# Fitting a minibinder to a CBS domain protein

The surface our binder covers runs from a group of helices, where leucines lie among charged and polar side chains, across short strands and onto neighboring loops. It belongs to a CBS domain protein from Sinobacterium.

The target sequence: MDTLRVKEYMEYQPAAIRCDAMLTEVIDELLKHKSTGAPVVNEQNEVVGFVSEQDCLRSLLVSGYYCDKVDSVKDVMRREVLTIGPEDNVVELARRMTDQLPKIYPVVLDGKLIGLIDRRRILSALVASQVEHCKVW

Our starting design, a 68-residue minibinder with three helices: QILEEIIRRMFANENLNEEQLEQAEAILEELLENLEDPDYYDDEEDAKEIEAILRRLLARVRERRRQQ

Predicted structure:
């Protein structure tokens, strides 16, 4: 029986970026949520890309230098995105995230974005699981 | 929006008030700290280019704060 599932610990209100968003909107959202990246979704809420804070900063700093270009997220986003499912095991995910794998995974069900999980949430889930086993009722 | 305005003014070499300089310094330091913790998706060469620009901006902010 699998008791440490992604759906139990994921963020259900993920900071997703619209695929038609302008880059300035993207960086505002990332800073607001103190996130280093976010999935990009289409109108069907399907994950079509991933954009990092670094991607946004590169474009913003170049656009500010030349003052004549405004990028959309499509111009800078990565199209190869590693995703996981809500029923995936958090312990197995934790093992993968320490070996040069993504720090943030979009959680996808039937192609649709339903959440996000990052290293902080995985660590919190592992700690909470240990407390649950040791708690005095 | 505030970050975008601060960066634009710094590239244009425009003046920032004391409050804006404090915000700029804090934001630039946080961005530099984030660059030190690379992710799977991050490109090392992009990170070096961005770091160089951020450090130059941070040095200008710190210099202007010392002059006040």

The structures here are computed, so read every effect on binding as a prediction, never a measurement. Each candidate makes substitutions in the template, our best binder so far, and is compared with it.

## 1. Positions 11 and 39

We begin with phenylalanine 11 to histidine and aspartate 39 to glutamate; the binder is predicted to bind far less readily. In the template, Phe11 of the first helix rests against target Leu61, and loop residue Asp39 hydrogen-bonds to the backbone of target Lys103. The candidate cannot be placed reliably, so we have no new contacts to read. Polar histidine may suit a leucine surface poorly. We keep the template.

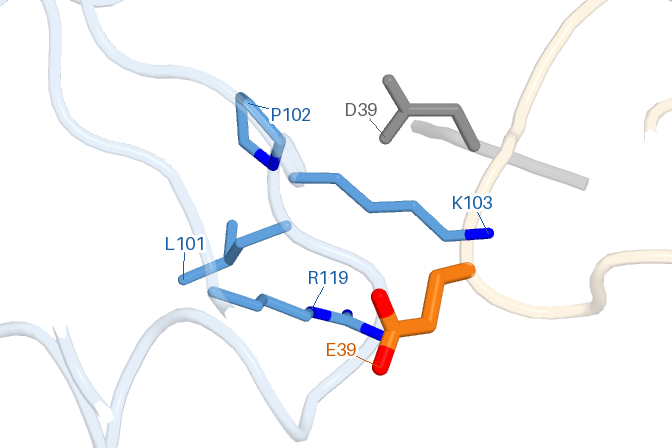
Aspartate 39 to glutamate, overlaid on the earlier pose near target Pro102 and Lys103, with the old side chain gray, the new one orange and target residues blue. Dashes in these pictures mark polar contacts in a single prediction; the text follows the consensus of the predictions, so the two can differ.

## 2. Positions 2 and 50

After isoleucine 2 to serine and isoleucine 50 to leucine, predicted affinity is higher. Ser2 brushes target Asp28, where isoleucine had no lasting contact, and binder Leu3 and Glu4 reach target Leu60. In the third helix, Leu50 keeps target Gln54 and Leu57 but leaves Arg58. Shedding an unused hydrophobic group may help, though we cannot divide the credit. This becomes the template.

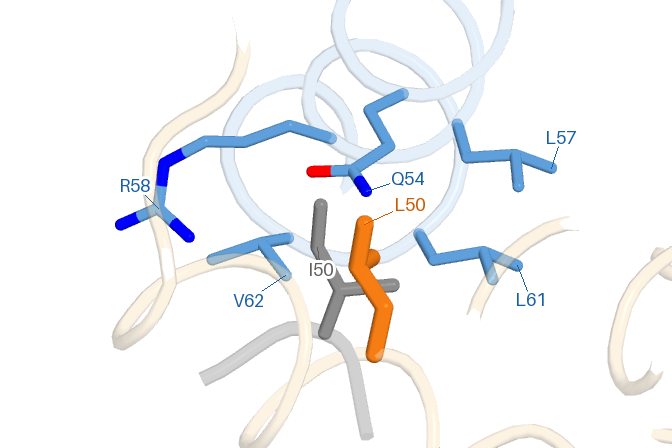
Isoleucine 50 to leucine, beside target Gln54, Leu57 and Arg58.

## 3. Positions 3, 30, 42 and 49

Next come leucine 3 to glycine, glutamate 30 to serine, aspartate 42 to asparagine and glutamate 49 to leucine. Predicted affinity: much worse. Gly3 gives up nonpolar contact with target Ile27, Leu31 and Leu60, and Ser30 loses a faint touch. Asn42 trades a hydrogen bond to target Ser52 for one to Gln54, while Leu49 cannot form the salt bridge to target Arg58. The whole binder shifts, and any of these losses could contribute.

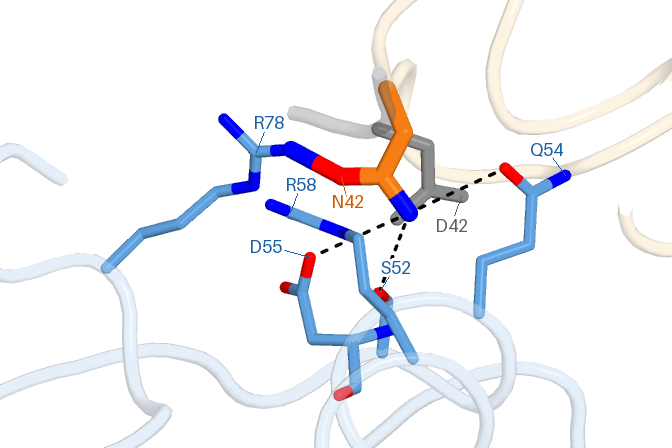
Aspartate 42 to asparagine, near target Ser52, Gln54 and Asp55.

## 4. Positions 4, 31, 36 and 46

With glutamate 4 to glycine, leucine 31 to phenylalanine, glutamate 36 to alanine and aspartate 46 to threonine, the modeled binder binds more readily. Gly4 exchanges contact with target Thr24 and Leu60 for a backbone hydrogen bond to Asp28, and binder Arg8 now meets Thr24. In the second helix, Phe31 covers the same target Leu31, Glu53 and Leu57, perhaps more fully. Position 36 stays off the interface, and Thr46 touches target Arg58 without the former salt bridge. All four go into the template.

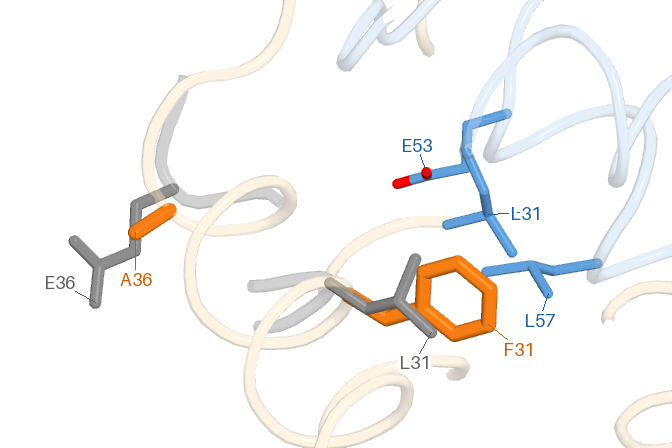
Leucine 31 to phenylalanine and glutamate 36 to alanine, with target Leu31, Glu53 and Leu57.

## 5. Positions 12 and 39

After alanine 12 to threonine and aspartate 39 to glutamate, predicted affinity is about the same. Position 12 still grazes target Gly64. The longer Glu39 hydrogen-bonds to target Thr36 instead of the Lys103 backbone, and reaches Phe50, Ser52 and Ile104. That looks like an even trade, so the template stays. It also points to His11 as the likelier problem in our first candidate.

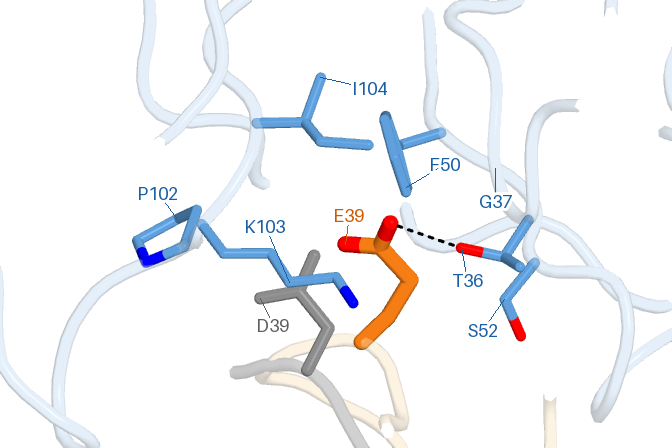
Aspartate 39 to glutamate, among target Thr36, Phe50, Ser52, Lys103 and Ile104.

## 6. Positions 7 and 42

Now take isoleucine 7 to phenylalanine and aspartate 42 to tyrosine. Predicted affinity: sharply down. Phe7 turns glancing contacts into close ones with target Ile27, Leu57 and Leu60. But Tyr42 loses the hydrogen bond to target Ser52, and binder Asp37 loses its bonds to target Lys103. A bulky ring may unsettle this loop, even though it removes a negative charge near target Asp55.

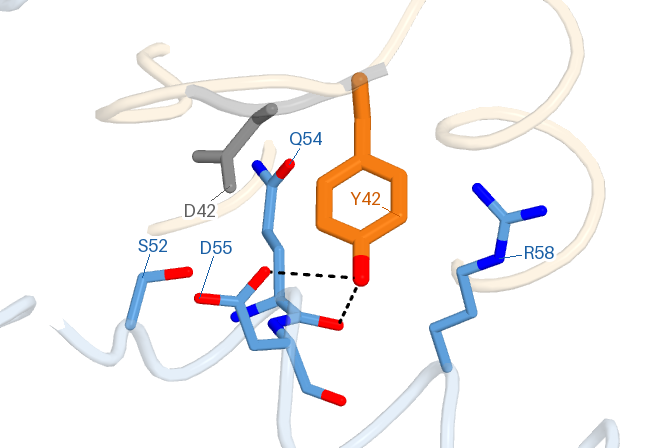
Aspartate 42 to tyrosine, near target Ser52, Gln54 and Asp55.

## 7. Positions 5, 8, 34 and 41

We try glutamate 5 to glutamine, arginine 8 to alanine, asparagine 34 to serine and tyrosine 41 to phenylalanine; the binder is expected to bind less readily. Gln5 remains peripheral. Ala8 loses arginine's close contact with target Thr24 and Val70, and Ser34 keeps the hydrogen bond to target Glu53 but leaves Thr36. Lacking a hydroxyl, Phe41 no longer bonds to the backbone of target Leu82. These small losses may add up.

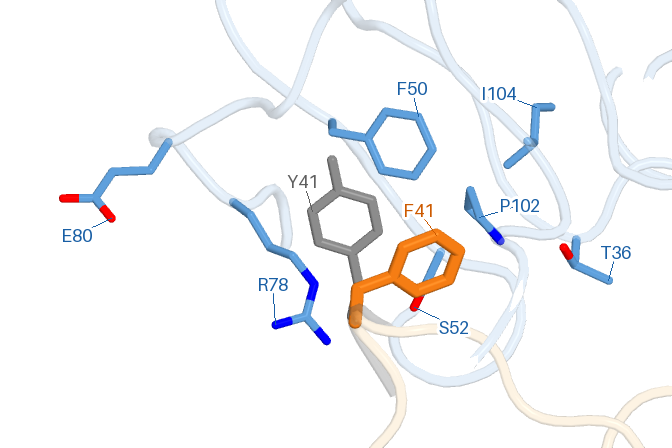
Tyrosine 41 to phenylalanine, beside target Phe50, Ser52, Arg78 and Pro102.

## 8. Positions 11 and 54

After phenylalanine 11 to methionine and leucine 54 to phenylalanine, predicted affinity is far lower. Met11 meets the same target Leu57, Leu60 and Leu61, while Phe54 presses closer to Leu57. The binder's second helix loses some contacts, but little here explains so large a drop. Perhaps flexible methionine fills the space less well than a ring, or Phe54 crowds its neighbors.

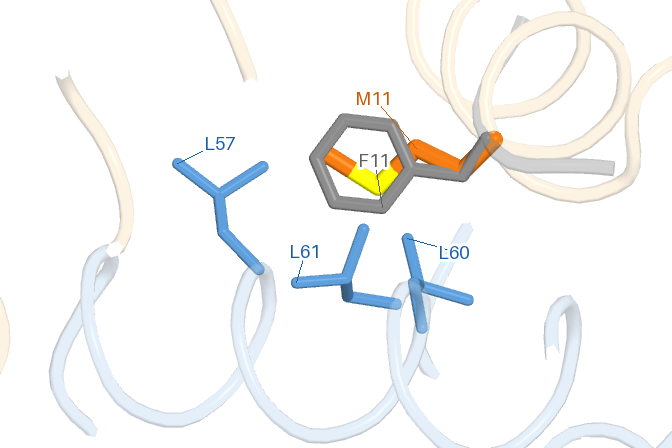
Phenylalanine 11 to methionine, against target Leu57, Leu60 and Leu61.

## 9. Positions 3 and 46

Consider leucine 3 to proline and threonine 46 to glutamate. Predicted affinity: improved. Pro3 keeps contact with target Leu31 but loses the backbone hydrogen bond to Asp28. Glu46 restores a salt bridge to target Arg58 and adds a hydrogen bond to Gln54. A long acidic side chain suits that pair, though proline may also help by steadying the start of its helix. We carry both forward.

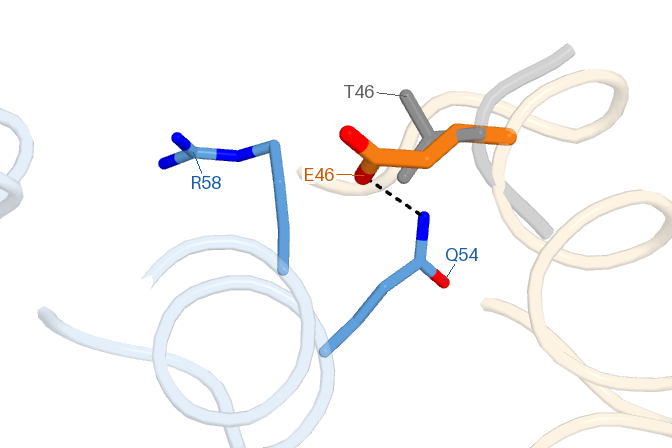
Threonine 46 to glutamate, with target Gln54 and Arg58.

## 10. Positions 11 and 41

With phenylalanine 11 to valine and tyrosine 41 to glutamate, the binder is predicted to bind less readily. The smaller Val11 touches target Leu61 and Gly64 but leaves Leu57 and Leu60. Glu41 finds no lasting partner, where tyrosine lay against target Phe50, Arg78 and Pro102. Either loss could be responsible.

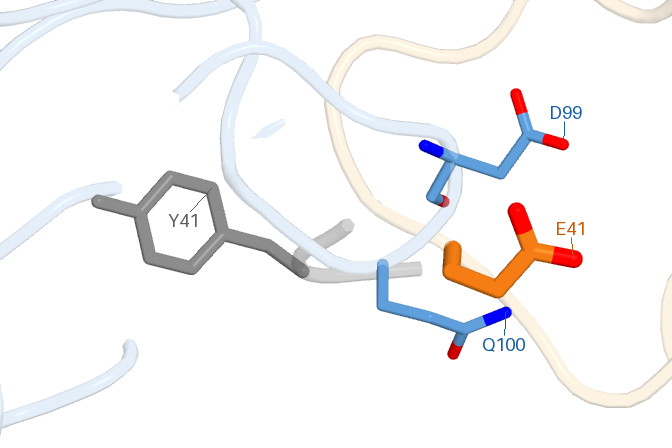
Tyrosine 41 to glutamate, with the old binder overlaid on the new pose near target Asp99 and Gln100.

## 11. Positions 12 and 34

After alanine 12 to threonine and asparagine 34 to arginine, predicted affinity is lower. Thr12 settles against target Gly64. Arg34 forms a salt bridge with target Glu53 and a hydrogen bond to the Ser35 backbone, yet these bring no net gain. Since Thr12 was tolerated earlier, we suspect the arginine, whose positive charge now lies beside target Lys34.

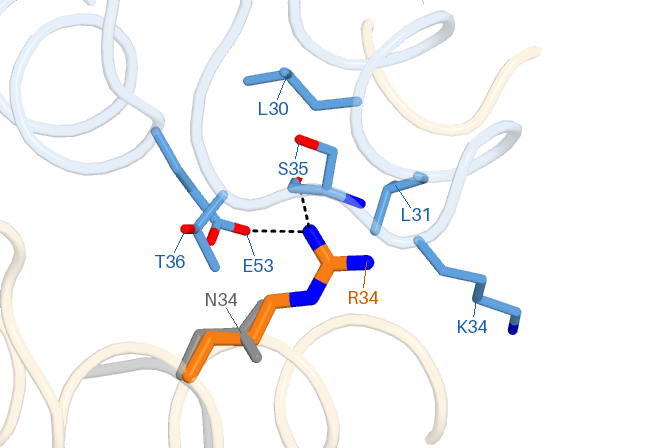
Asparagine 34 to arginine, near target Lys34, Ser35, Thr36 and Glu53.

## 12. Positions 41 and 53

Here we have tyrosine 41 to glutamate and isoleucine 53 to methionine. Predicted affinity: roughly maintained. Glu41 again gives up tyrosine's contacts and only skims the target loops, while Met53 keeps target Leu61. Binder Asp39 finds target Thr36 and Ile104, which may compensate. So Tyr41 seems replaceable in this setting, and suspicion in candidate 10 moves toward Val11. The template is unchanged.

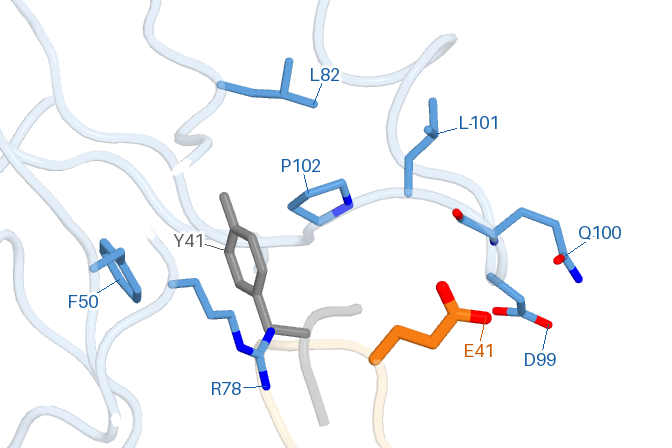
Tyrosine 41 to glutamate, with target Phe50, Arg78, Leu82 and Pro102.

## 13. Positions 3 and 8

We make proline 3 to valine and arginine 8 to methionine; the modeled binder binds much less readily. Val3 keeps target Leu31 and regains the backbone bond to Asp28. Met8 keeps target Thr24 but swaps Val70 for Leu60. Such modest changes hardly account for the size of the fall, though proline's rigidity or arginine's reach may matter.

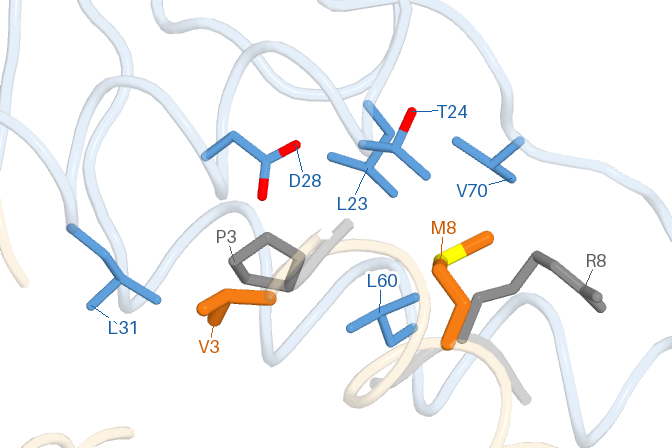
Arginine 8 to methionine and proline 3 to valine, with target Thr24, Asp28, Leu31, Leu60 and Val70.

## 14. Positions 40 and 47

After tyrosine 40 to histidine and alanine 47 to serine, predicted affinity is essentially the same. The smaller ring of His40 holds target Gln100 and Pro102 but releases Leu82 and Leu101. Ser47 turns a light touch on target Gln54 into a hydrogen bond, possibly offsetting that loss. We adopt neither.

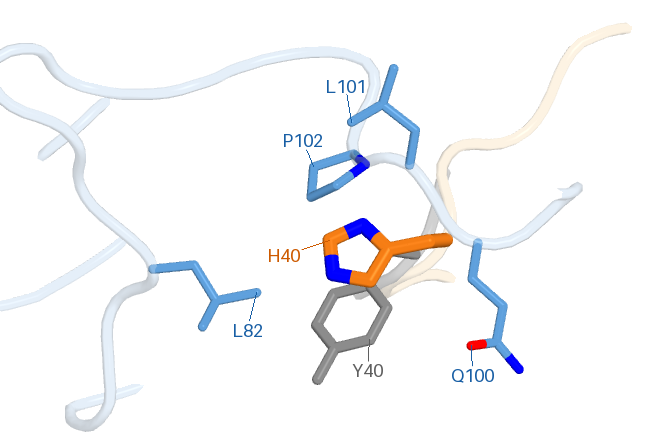
Tyrosine 40 to histidine, beside target Leu82, Gln100, Leu101 and Pro102.

## 15. Positions 8 and 40

Now for arginine 8 to threonine and tyrosine 40 to tryptophan. Predicted affinity: worse. Thr8 touches target Thr24 and Leu60 but misses Val70. Trp40, despite its size, keeps only Leu82 and Pro102 of tyrosine's target partners. Binder Pro3 also leaves target Leu31, so the fit may be loosening in several places.

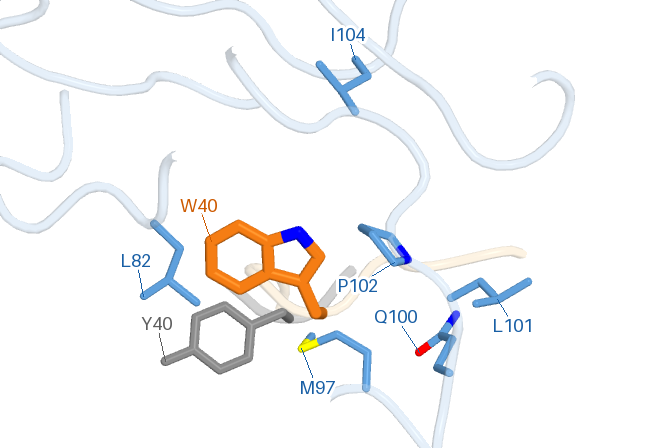
Tyrosine 40 to tryptophan, beside target Leu82, Gln100, Leu101 and Pro102.

## 16. Positions 4 and 8

With glycine 4 to threonine and arginine 8 to tyrosine, the binder is expected to bind less readily. Thr4 adds hydrogen bonds to target Thr24 and Asp28. However, Tyr8 has no lasting contact, and binder Phe11 trades target Leu57 and Leu60 for Tyr65. The new polar bonds apparently cannot pay for that lost packing.

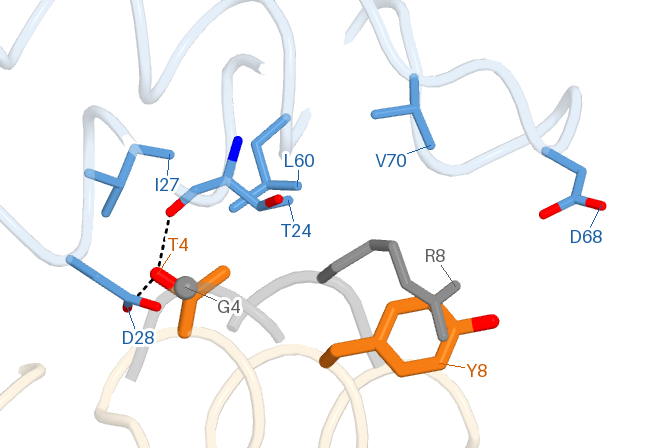
Glycine 4 to threonine and arginine 8 to tyrosine, near target Thr24, Asp28 and Val70.

## 17. Positions 3, 41, 46 and 47

After proline 3 to threonine, tyrosine 41 to tryptophan, glutamate 46 to tyrosine and alanine 47 to tryptophan, predicted affinity is much lower. Thr3 keeps target Leu31 and bonds to Asp28 through its backbone. Trp41 retains tyrosine's packing without its hydrogen bonds. Tyr46 replaces the salt bridge to target Arg58 with a hydrogen bond, and Trp47 merely grazes target Gln54. The added bulk may displace the second helix, which loses contact with target Ile27.

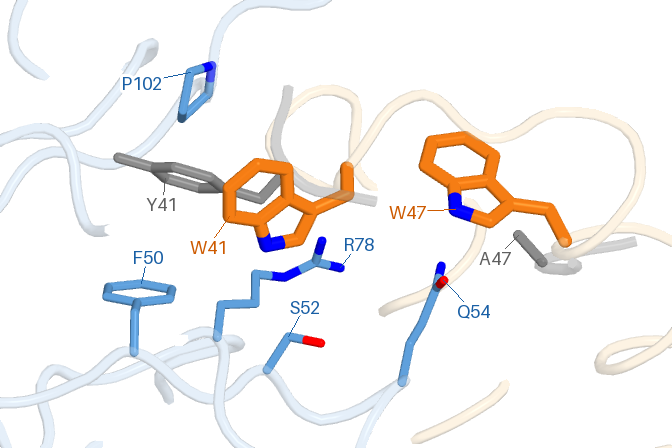
Tyrosine 41 and alanine 47 to tryptophan, with the old binder overlaid on the new pose near target Phe50, Gln54, Arg78 and Pro102.

## 18. Positions 2, 31, 34 and 41

Take serine 2 to tyrosine, phenylalanine 31 to histidine, asparagine 34 to alanine and tyrosine 41 to phenylalanine. Predicted affinity: far worse. No dependable placement emerges, so we can only reason from the template. There, Ser2, Asn34 and Tyr41 hydrogen-bond to target Asp28, Glu53 and Leu82 respectively, and Phe31 covers a largely nonpolar patch. The substitutions put all of that at risk.

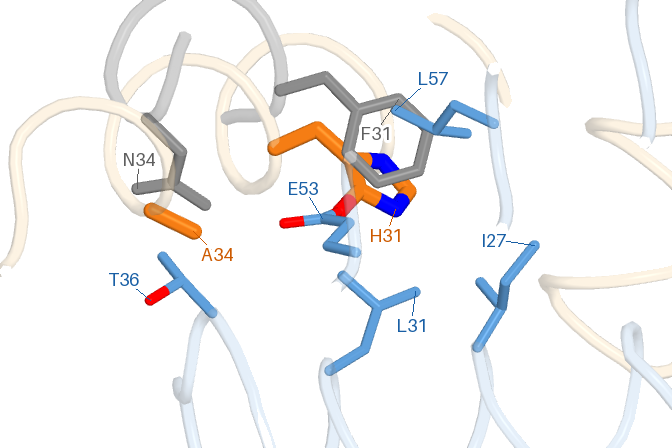
Phenylalanine 31 to histidine and asparagine 34 to alanine, with target Ile27, Leu31, Thr36, Glu53 and Leu57.

## What this target wants

Our best design is candidate 9, which carries Ser2, Pro3, Gly4, Phe31, Ala36, Glu46 and Leu50. It is predicted to bind far better than the start, with a confidently modeled interface.

Its sequence: QSPGEIIRRMFANENLNEEQLEQAEAILEEFLENLADPDYYDDEEEAKELEAILRRLLARVRERRRQQ

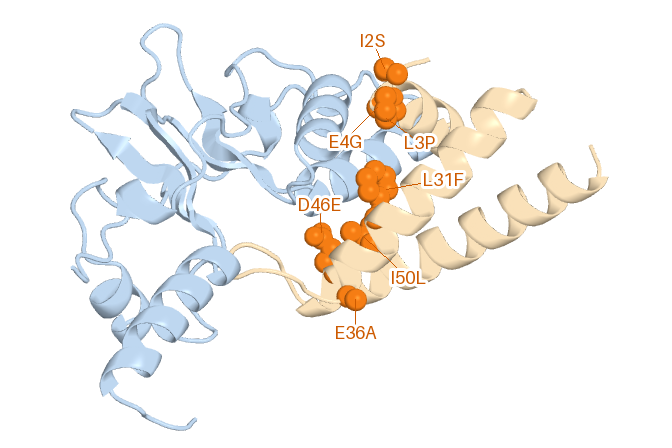
The final complex, target pale blue and binder pale orange, with side chains that differ from the start as orange spheres.

Because substitutions always come in groups, our lessons for single positions are inferences. On the target's helices, the predictions favor binder Phe11 against Leu57, Leu60 and Leu61, and binder Phe31 against Ile27, Leu31 and Leu57. They favor compact residues at binder positions 2 to 4, around target Asp28 and Leu31, and the long Arg8 reaching target Thr24 and Val70. Every candidate that replaces Phe11 or Arg8 fares worse.

For the target's polar groups, the predictions favor binder Asn34 at Glu53, Asp42 at Ser52, and Glu46 at Gln54 and Arg58. The binder's loop holds target Lys103 through Asp37, Pro38 and Asp39, and lays Tyr40 and Tyr41 around target Pro102. Positions 39 to 41 allow some exchange, although no alternative yields a gain.

The predictions argue against histidine on the leucine patches, arginine at binder position 34, and bulky new rings around the binder's loop and third helix. They also discourage buying extra contacts at the expense of the fit elsewhere.